Scientist: An isoleucine on a target helix stands out at this site, ringed by hydrophobic side chains from the minibinder. The target is a VVA1548 family CRISPR-associated protein from Gammaproteobacteria.

Target sequence: MTVYLVSRHQGAVEWMNHMGHQYDLHLTHLDSDNKLLAGDTVVGSLPINLVADLTERGVHYLHLSLYIPEHLRGIELSAEQLSQLYAKLEPYRVQRC

Starting binder: GEEVVDVEVDFRSPNALEALQVLERAAFSPEEYAYYERLQRRKARRLLRAGLPTKERFRVIKA

Backbone model:
Amino acid sequence: MTVYLVSRHQGAVEWMNHMGHQYDLHLTHLDSDNKLLAGDTVVGSLPINLVADLTERGVHYLHLSLYIPEHLRGIELSAEQLSQLYAKLEPYRVQRC
Amino acid sequence: GEEVVDVEVDFRSPNALEALQVLERAAFSPEEYAYYERLQRRKARRLLRAGLPTKERFRVIKA
């Protein structure tokens, strides 16, 4: 079982590391060459068509909601700032129907 | 209990990516938004070239 963090957002990486949410690999995007296996987990903020592809493959999805105020974007945040961010990790499945 | 939302998206629509982001909005970086927009447009072109429908329906389930 492998846990992937999929995000281009530096604040997401910093938040995950600060909060101690474990992941094995960080990817900036998913593509057809990724070796995702059933039972793996993806953490990210993906469009639902990509989440549907994960669900079909038996890959677990945790949706990361992370709100960084505009004036804090693009800078290295302090530990106190990271602790105060609004953020959630929530499981979702998506099925094509 | 599970929460369920049904969504239909036409990949040709200029608003397709917005419709695909039905889950609570994350702060997409401009680079992430551009990447997913290009990916959505590429999918629309592939479907059109293959003569396949450009509309897909999704059932979103919060476990």
């Amino acid at each position: 079982m492998t846990v992937y963090l999929v995000s281009r957002h530096q604040g997401a990486v910093e938040w995950m590391n600060h909060m101690g949410h474990q992941y094995d690999l960080h990817l900036t995007h998913l593509d057809s060459d990724n070796k995702l296996l059933a039972g793996d987990t993806v953490v990210g903020s993906l469009p639902i068509n990509l989440v549907a592809d994960l669900t079909e493959r038996g890959v677990h999805y945790l949706h990361l909601s992370l709100y960084i105020p505009e004036h804090l974007r693009g800078i290295e945040l302090s530990a106190e700032q990271l602790s105060q961010l609004y953020a959630k990790l929530e499981p979702y499945r998506v099925q094509r129907c | 209990g599970e929460e369920v939302v049904d969504v239909e998206v036409d990949f040709r629509s200029p608003n397709a990516l917005e419709a695909l982001q039905v889950l609570e909005r994350a702060a997409f970086s401009p680079e992430e938004y551009a990447y997913y927009e290009r990916l959505q447009r590429r999918k629309a072109r592939r479907l059109l070239r293959a003569g396949l429908p450009t509309k897909e329906r999704f059932r979103v389930i919060k476990a």

Colleague: That is target I48. Nearby, the binder's last strand pairs with target residues 91 to 97. The structures and binding outcomes here are all predictions, with no affinity measurements behind them. Each round is compared with the reference, the best design so far, and only mutations from an improved variant carry forward.

Scientist: What happens when the binder takes E32F and F58W?

Colleague: Predicted affinity falls sharply. Binder E32 normally hydrogen-bonds to target S7 and R8, while F58 nestles among target I48, A52 and V94. Lost polar bonds or crowding could be responsible, but the variant cannot be placed reliably.

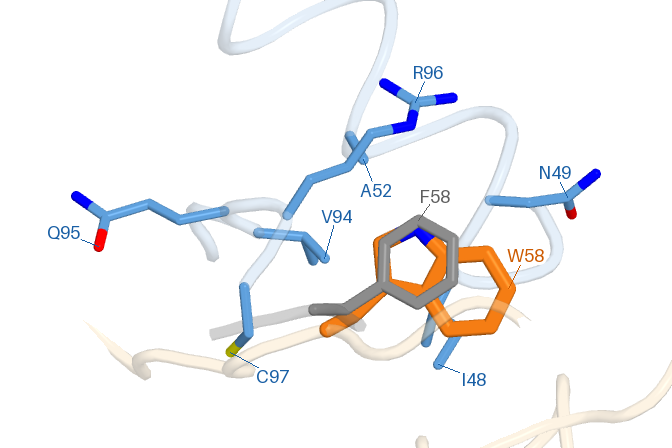
Binder F58W beside target I48, A52 and V94, with the old side chain gray, the new one orange and target residues blue. Each close-up shows one of several predicted models, with close polar atoms joined by dashes; the discussion ignores those that don't recur across predictions.

Scientist: What about Y36V with R59Q?

Colleague: The predicted effect is negative. From the binder's second helix, Y36 covers target L46, P47 and L50, whereas valine makes no lasting contact. Q59 keeps the backbone bond to target Q95 and adds contact with C97, so the missing ring is the likelier cause.

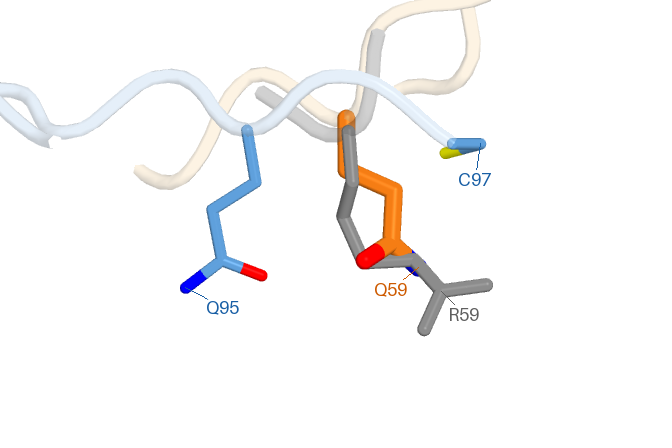
Binder R59Q with target Q95 and C97.

Scientist: And E24Q with V60L?

Colleague: Predicted affinity holds about level. In the binder's central loop, Q24 trades a salt bridge with target K88 for hydrogen bonds to S45 and the L66 backbone. On the strand, L60 still meets target I48 and V94 but loses Y92.

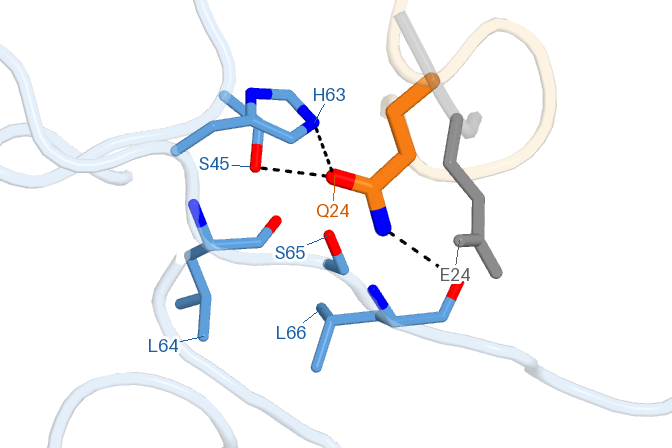
Binder E24Q near target S45, H63 and L66, with the old binder overlaid on the new pose.

Scientist: How do E56Q and K62A fare?

Colleague: They are predicted to destabilize the complex. Each removes a salt bridge from the binder strand, E56 to target R96 and K62 to target E90. Charge pairing probably supports the strand, though this round cannot apportion the loss.

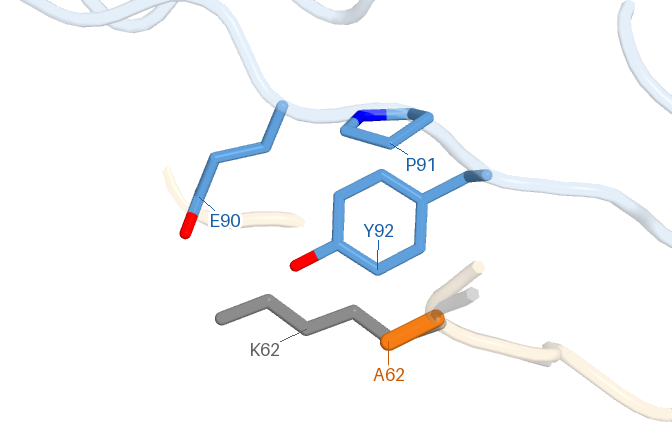
Binder K62A beside target E90, P91 and Y92.

Scientist: What do S29L and R59W do?

Colleague: The predicted effect is roughly neutral. Loop residue L29 makes fuller contact with target R8 and H9 and reaches E76, and W59 leans on target C97. Meanwhile binder E24 loses its bridge to target K88, perhaps offsetting the added packing.

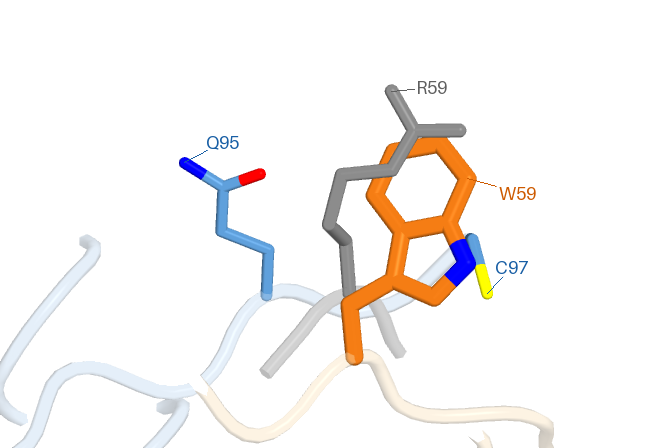
Binder R59W with target Q95 and C97.

Scientist: And A19Q with R25Q?

Colleague: Predicted affinity rises, and this becomes the reference. Neither old residue holds a target contact. Q19, in the first helix, only grazes target I48, and loop residue Q25 brushes L64, L66 and I68. Binder S29, P30 and E31 gain packing while other contacts vanish, so the cause is unclear.

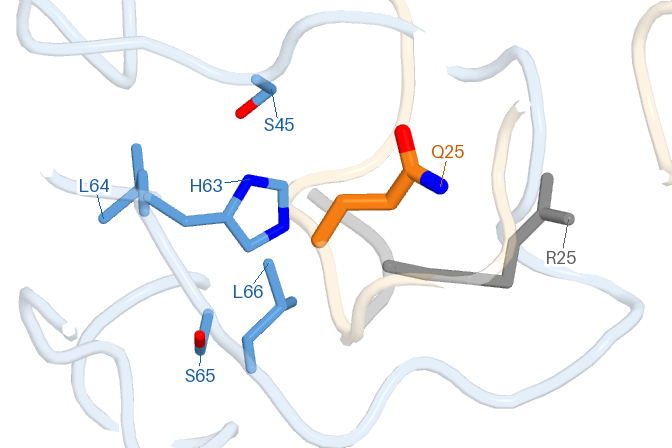
Binder R25Q near target L64 and L66, with the old binder overlaid on the new pose.

Scientist: On that reference, what about E24Q and R57Y?

Colleague: There is little change in predicted affinity. Q24 removes a negative charge near target E90 and lies along S65 to Y67. Y57 loses packing against target C97 but keeps their backbone bond, which needs no particular side chain.

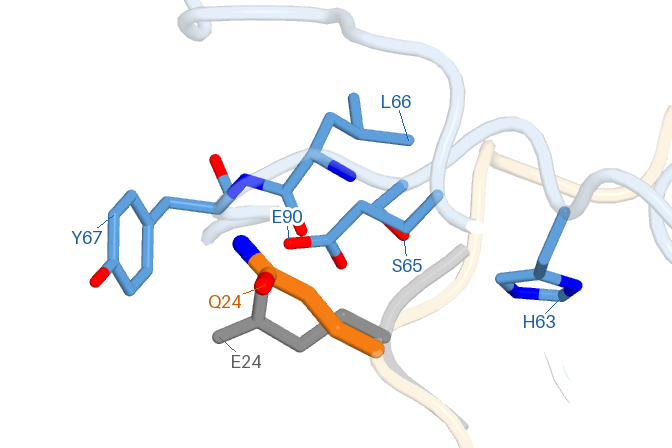
Binder E24Q among target H63, S65, L66, Y67 and E90.

Scientist: What follows from E24N and F28E?

Colleague: They are predicted to stabilize the complex, so both carry forward. N24 hydrogen-bonds to target H63 and the S45 backbone, with no charge to repel E90. Further along the loop, E28 gives up phenylalanine's contacts with target S45 and P47 and finds no steady partner. The contacts point toward N24, but neither mutation is isolated.

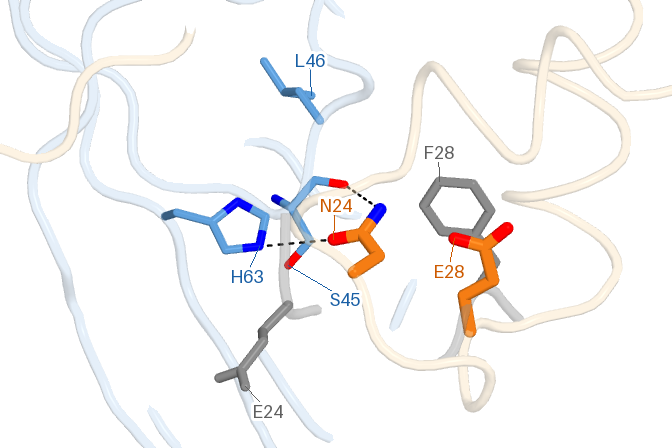
Binder E24N and F28E near target S45, L46 and H63, with the old binder overlaid on the new pose.

Scientist: How about N24L with Q25W?

Colleague: Predicted affinity falls. L24 exchanges asparagine's side-chain hydrogen bonds for packing against target I48, H63 and Y92, and W25 touches L66 as well as Y67. Binder V22 and L23 both leave target I48, suggesting that the new leucine displaces its neighbors.

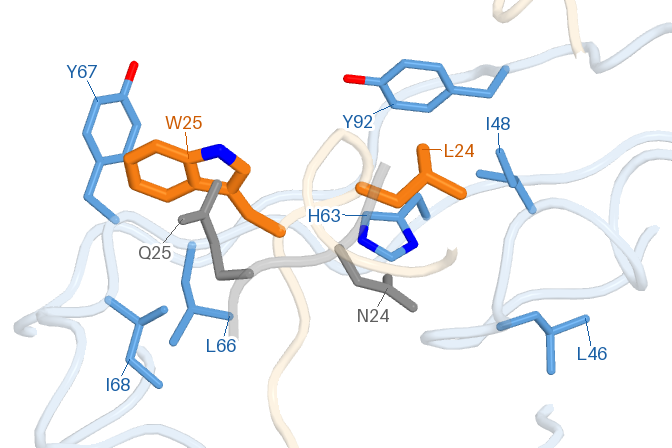
Binder N24L and Q25W with target I48, H63, L66, Y67 and Y92.

Scientist: And E18N with V60I?

Colleague: The pair is about neutral in the predictions. Binder position 18 has no persistent target contact either way. I60 meets target I48, Y92 and V94 just as valine does, so there seems to be room for the extra carbon.

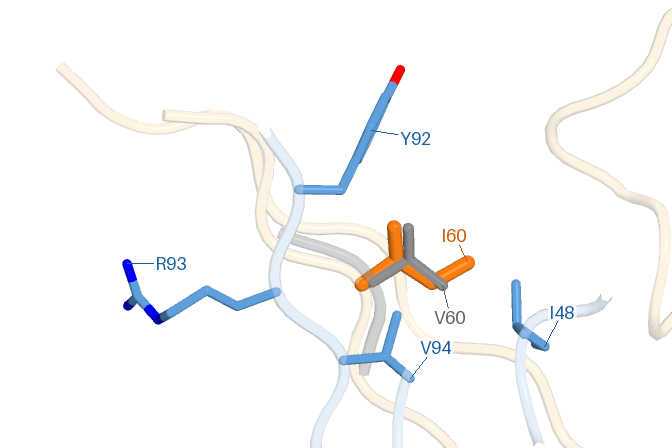
Binder V60I beside target I48, Y92 and V94.

Scientist: What comes of E31S and I61Y?

Colleague: Predicted affinity stays much the same. In the second helix, E31 only skims target R8, while S31 hydrogen-bonds to its backbone and to target E76. Y61 preserves the strand contacts and adds a hydrogen bond to target Q95. Such bonds may merely replace those made with water.

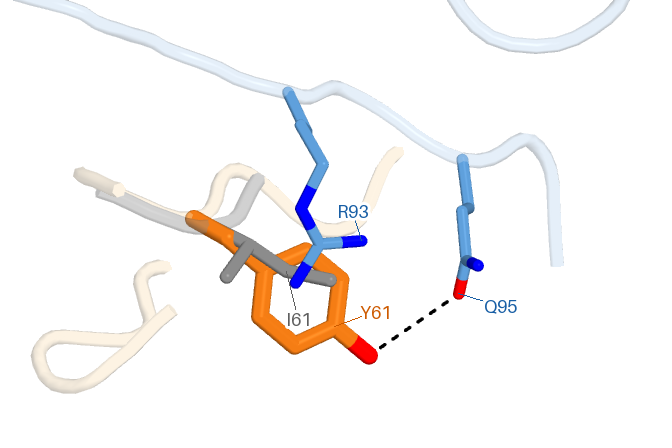
Binder I61Y with target R93 and Q95.

Scientist: What about Q19V and L23Q?

Colleague: The predicted effect is negligible. V19 has no firm contact, and Q23 largely withdraws from leucine's patch of target I48, H63 and Y92. Binder V22 moves from I48 onto H63 and Y92, which may compensate.

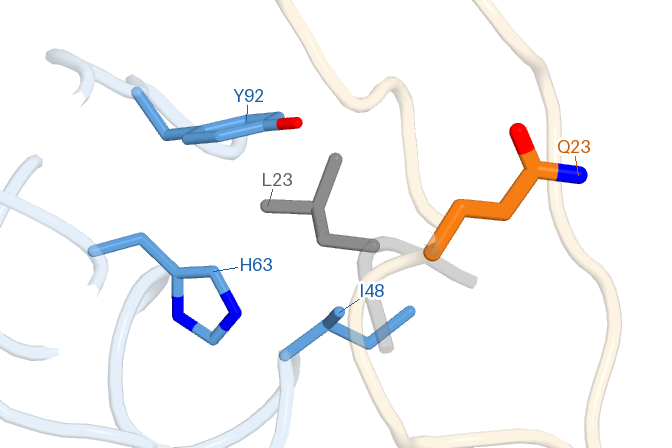
Binder L23Q near target I48, H63 and Y92.

Scientist: And A27G with I61K?

Colleague: They leave predicted affinity about where it is. Loop position 27 goes from no steady contact to faint ones. K61 loses isoleucine's packing against target R93 and Q95, and binder E2 loses its bridge to R93. The backbone pairing at 61 survives and may matter more.

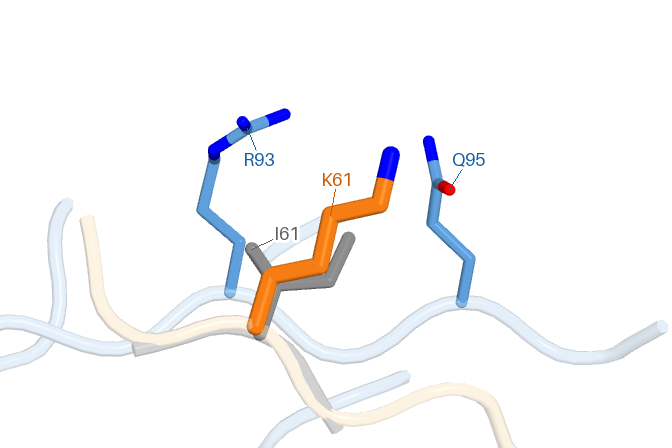
Binder I61K beside target R93 and Q95.

Scientist: How do Q21L and N24E fare?

Colleague: The predicted effect is positive, giving a new reference. Loop residue L21 rests on target P47 as glutamine does, but may suit that nonpolar ring better. E24 bridges to target K88, despite nearby E90, and binder E28 now pairs with target R73. Since one improvement removes E24 and another restores it, its value may depend on its neighbors, or the partner mutations may drive both.

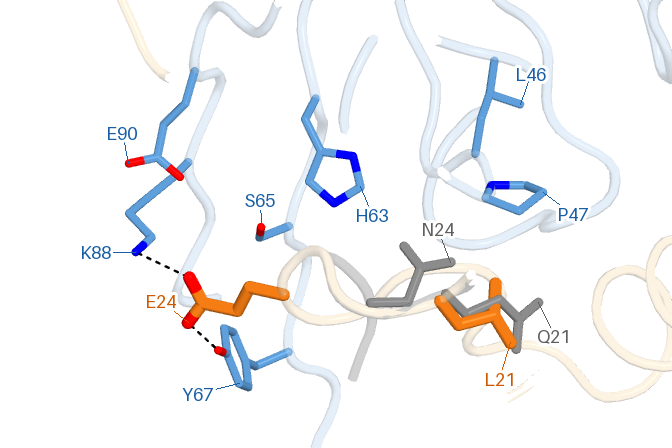
Binder N24E and Q21L with target P47, H63, K88 and E90.

Scientist: What do Q25P and E28I do?

Colleague: This pair is predicted to destabilize the complex. P25 loses glutamine's packing against target S65 and Y67 and its hydrogen bond to the L66 backbone. I28 touches target S45 but cannot pair with R73. Binder A27 also loses its backbone bond to S45, so the loop may be distorted.

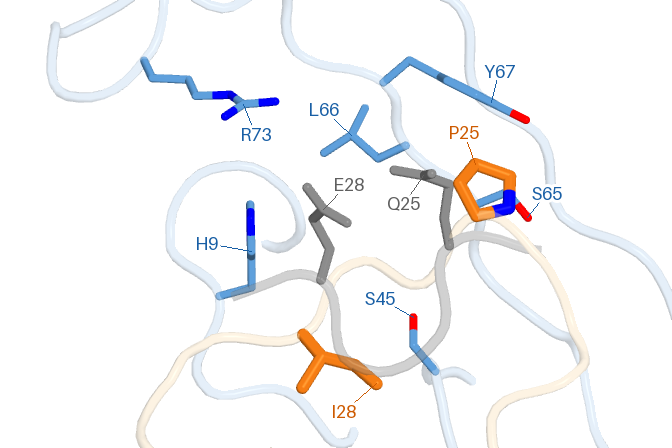
Binder Q25P and E28I among target S45, L66, Y67 and R73.

Scientist: And L23N with Y35S?

Colleague: Predicted affinity falls steeply. N23 abandons target I48, H63 and Y92, while S35, in the second helix, replaces tyrosine's packing against target R8 and H29 with a hydrogen bond to R8. The binder shifts, and its L20 loses a backbone bond to target I48. The earlier tolerance of L23Q casts suspicion on Y35S, though asparagine is shorter than glutamine and the reference differs.

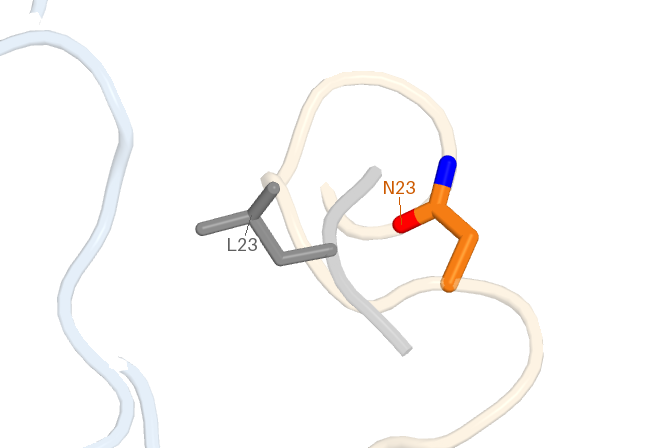
Binder L23N, with the old binder overlaid on the new pose and no target residue near enough to draw.

Scientist: What about F58K and R59A?

Colleague: The predicted effect is strongly negative, and no trustworthy pose emerges. Lysine would bring a charge into the largely hydrophobic seat of F58, by target I48, A52 and V94. Binder position 59 keeps its backbone bond as glutamine or tryptophan, so F58K looks the likelier cause.

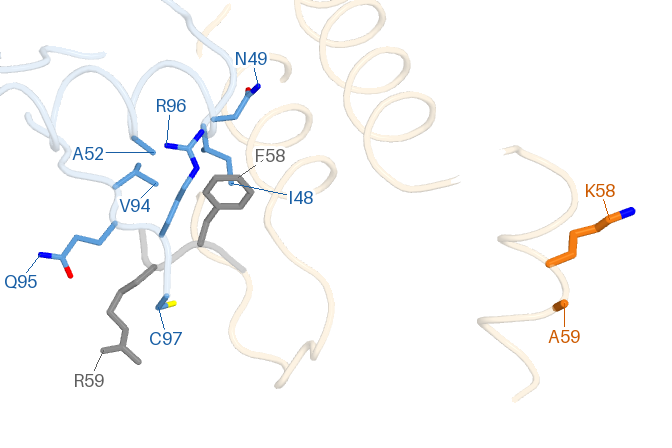
Binder F58K and R59A near target I48, A52, V94 and Q95, with the variant overlaid on the reference pose.

Scientist: And L20N with Y35N?

Colleague: They are predicted to destabilize the complex severely. In the first helix, N20 keeps the backbone bond to target I48 and adds hydrogen bonds to I48 and N49. N35 retains target R8 but loses H29, and binder Q25 and A27 shed contacts. Apparently the new polar bonds cannot repay the lost packing.

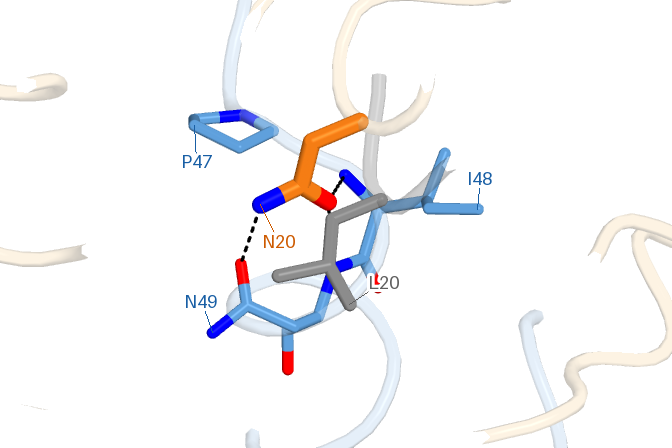
Binder L20N beside target P47, I48 and N49.

Scientist: Which design is best overall?

Colleague: The reference carrying A19Q, Q21L, R25Q and F28E, with glutamate back at 24. Its predicted affinity is far above the start's, and its interface is modelled with confidence.

Final binder: GEEVVDVEVDFRSPNALEQLLVLEQAAESPEEYAYYERLQRRKARRLLRAGLPTKERFRVIKA

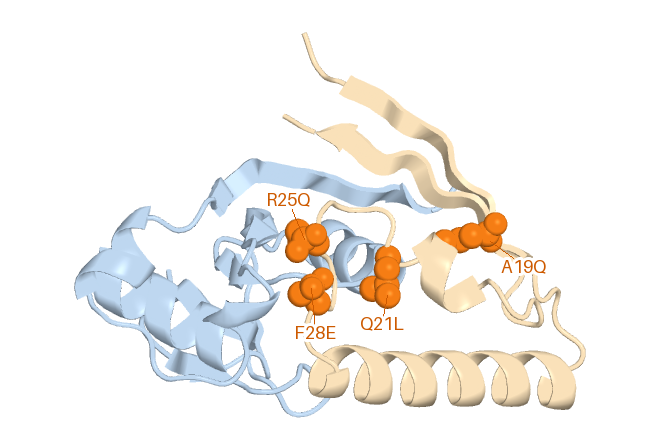
The final complex, with the target pale blue, the binder pale orange and side chains that differ from the start as orange spheres.

Scientist: So what does this target want from a binder?

Colleague: The predictions favor hydrophobic cover around target P47, I48 and V94, supplied by binder residues 20 to 23, F58 and an aliphatic residue at 60. They favor tyrosines at binder 35 and 36, and a paired strand flanked by an acid at 56 and a base at 62, facing target R96 and E90. The preferred loop has glutamine at 25 and acids at 24 and 28, facing target K88 and R73, though 24 also accepts amides.

Because the mutations come in pairs, these assignments are inferences. Binder positions 57, 59 and 61 appear tolerant while their backbone bonds persist. The predictions argue against variants that put tryptophan or lysine at 58, shrink either tyrosine, neutralize both flanking charges, or introduce asparagine at 20 or 23, leucine at 24, proline at 25 or phenylalanine at 32.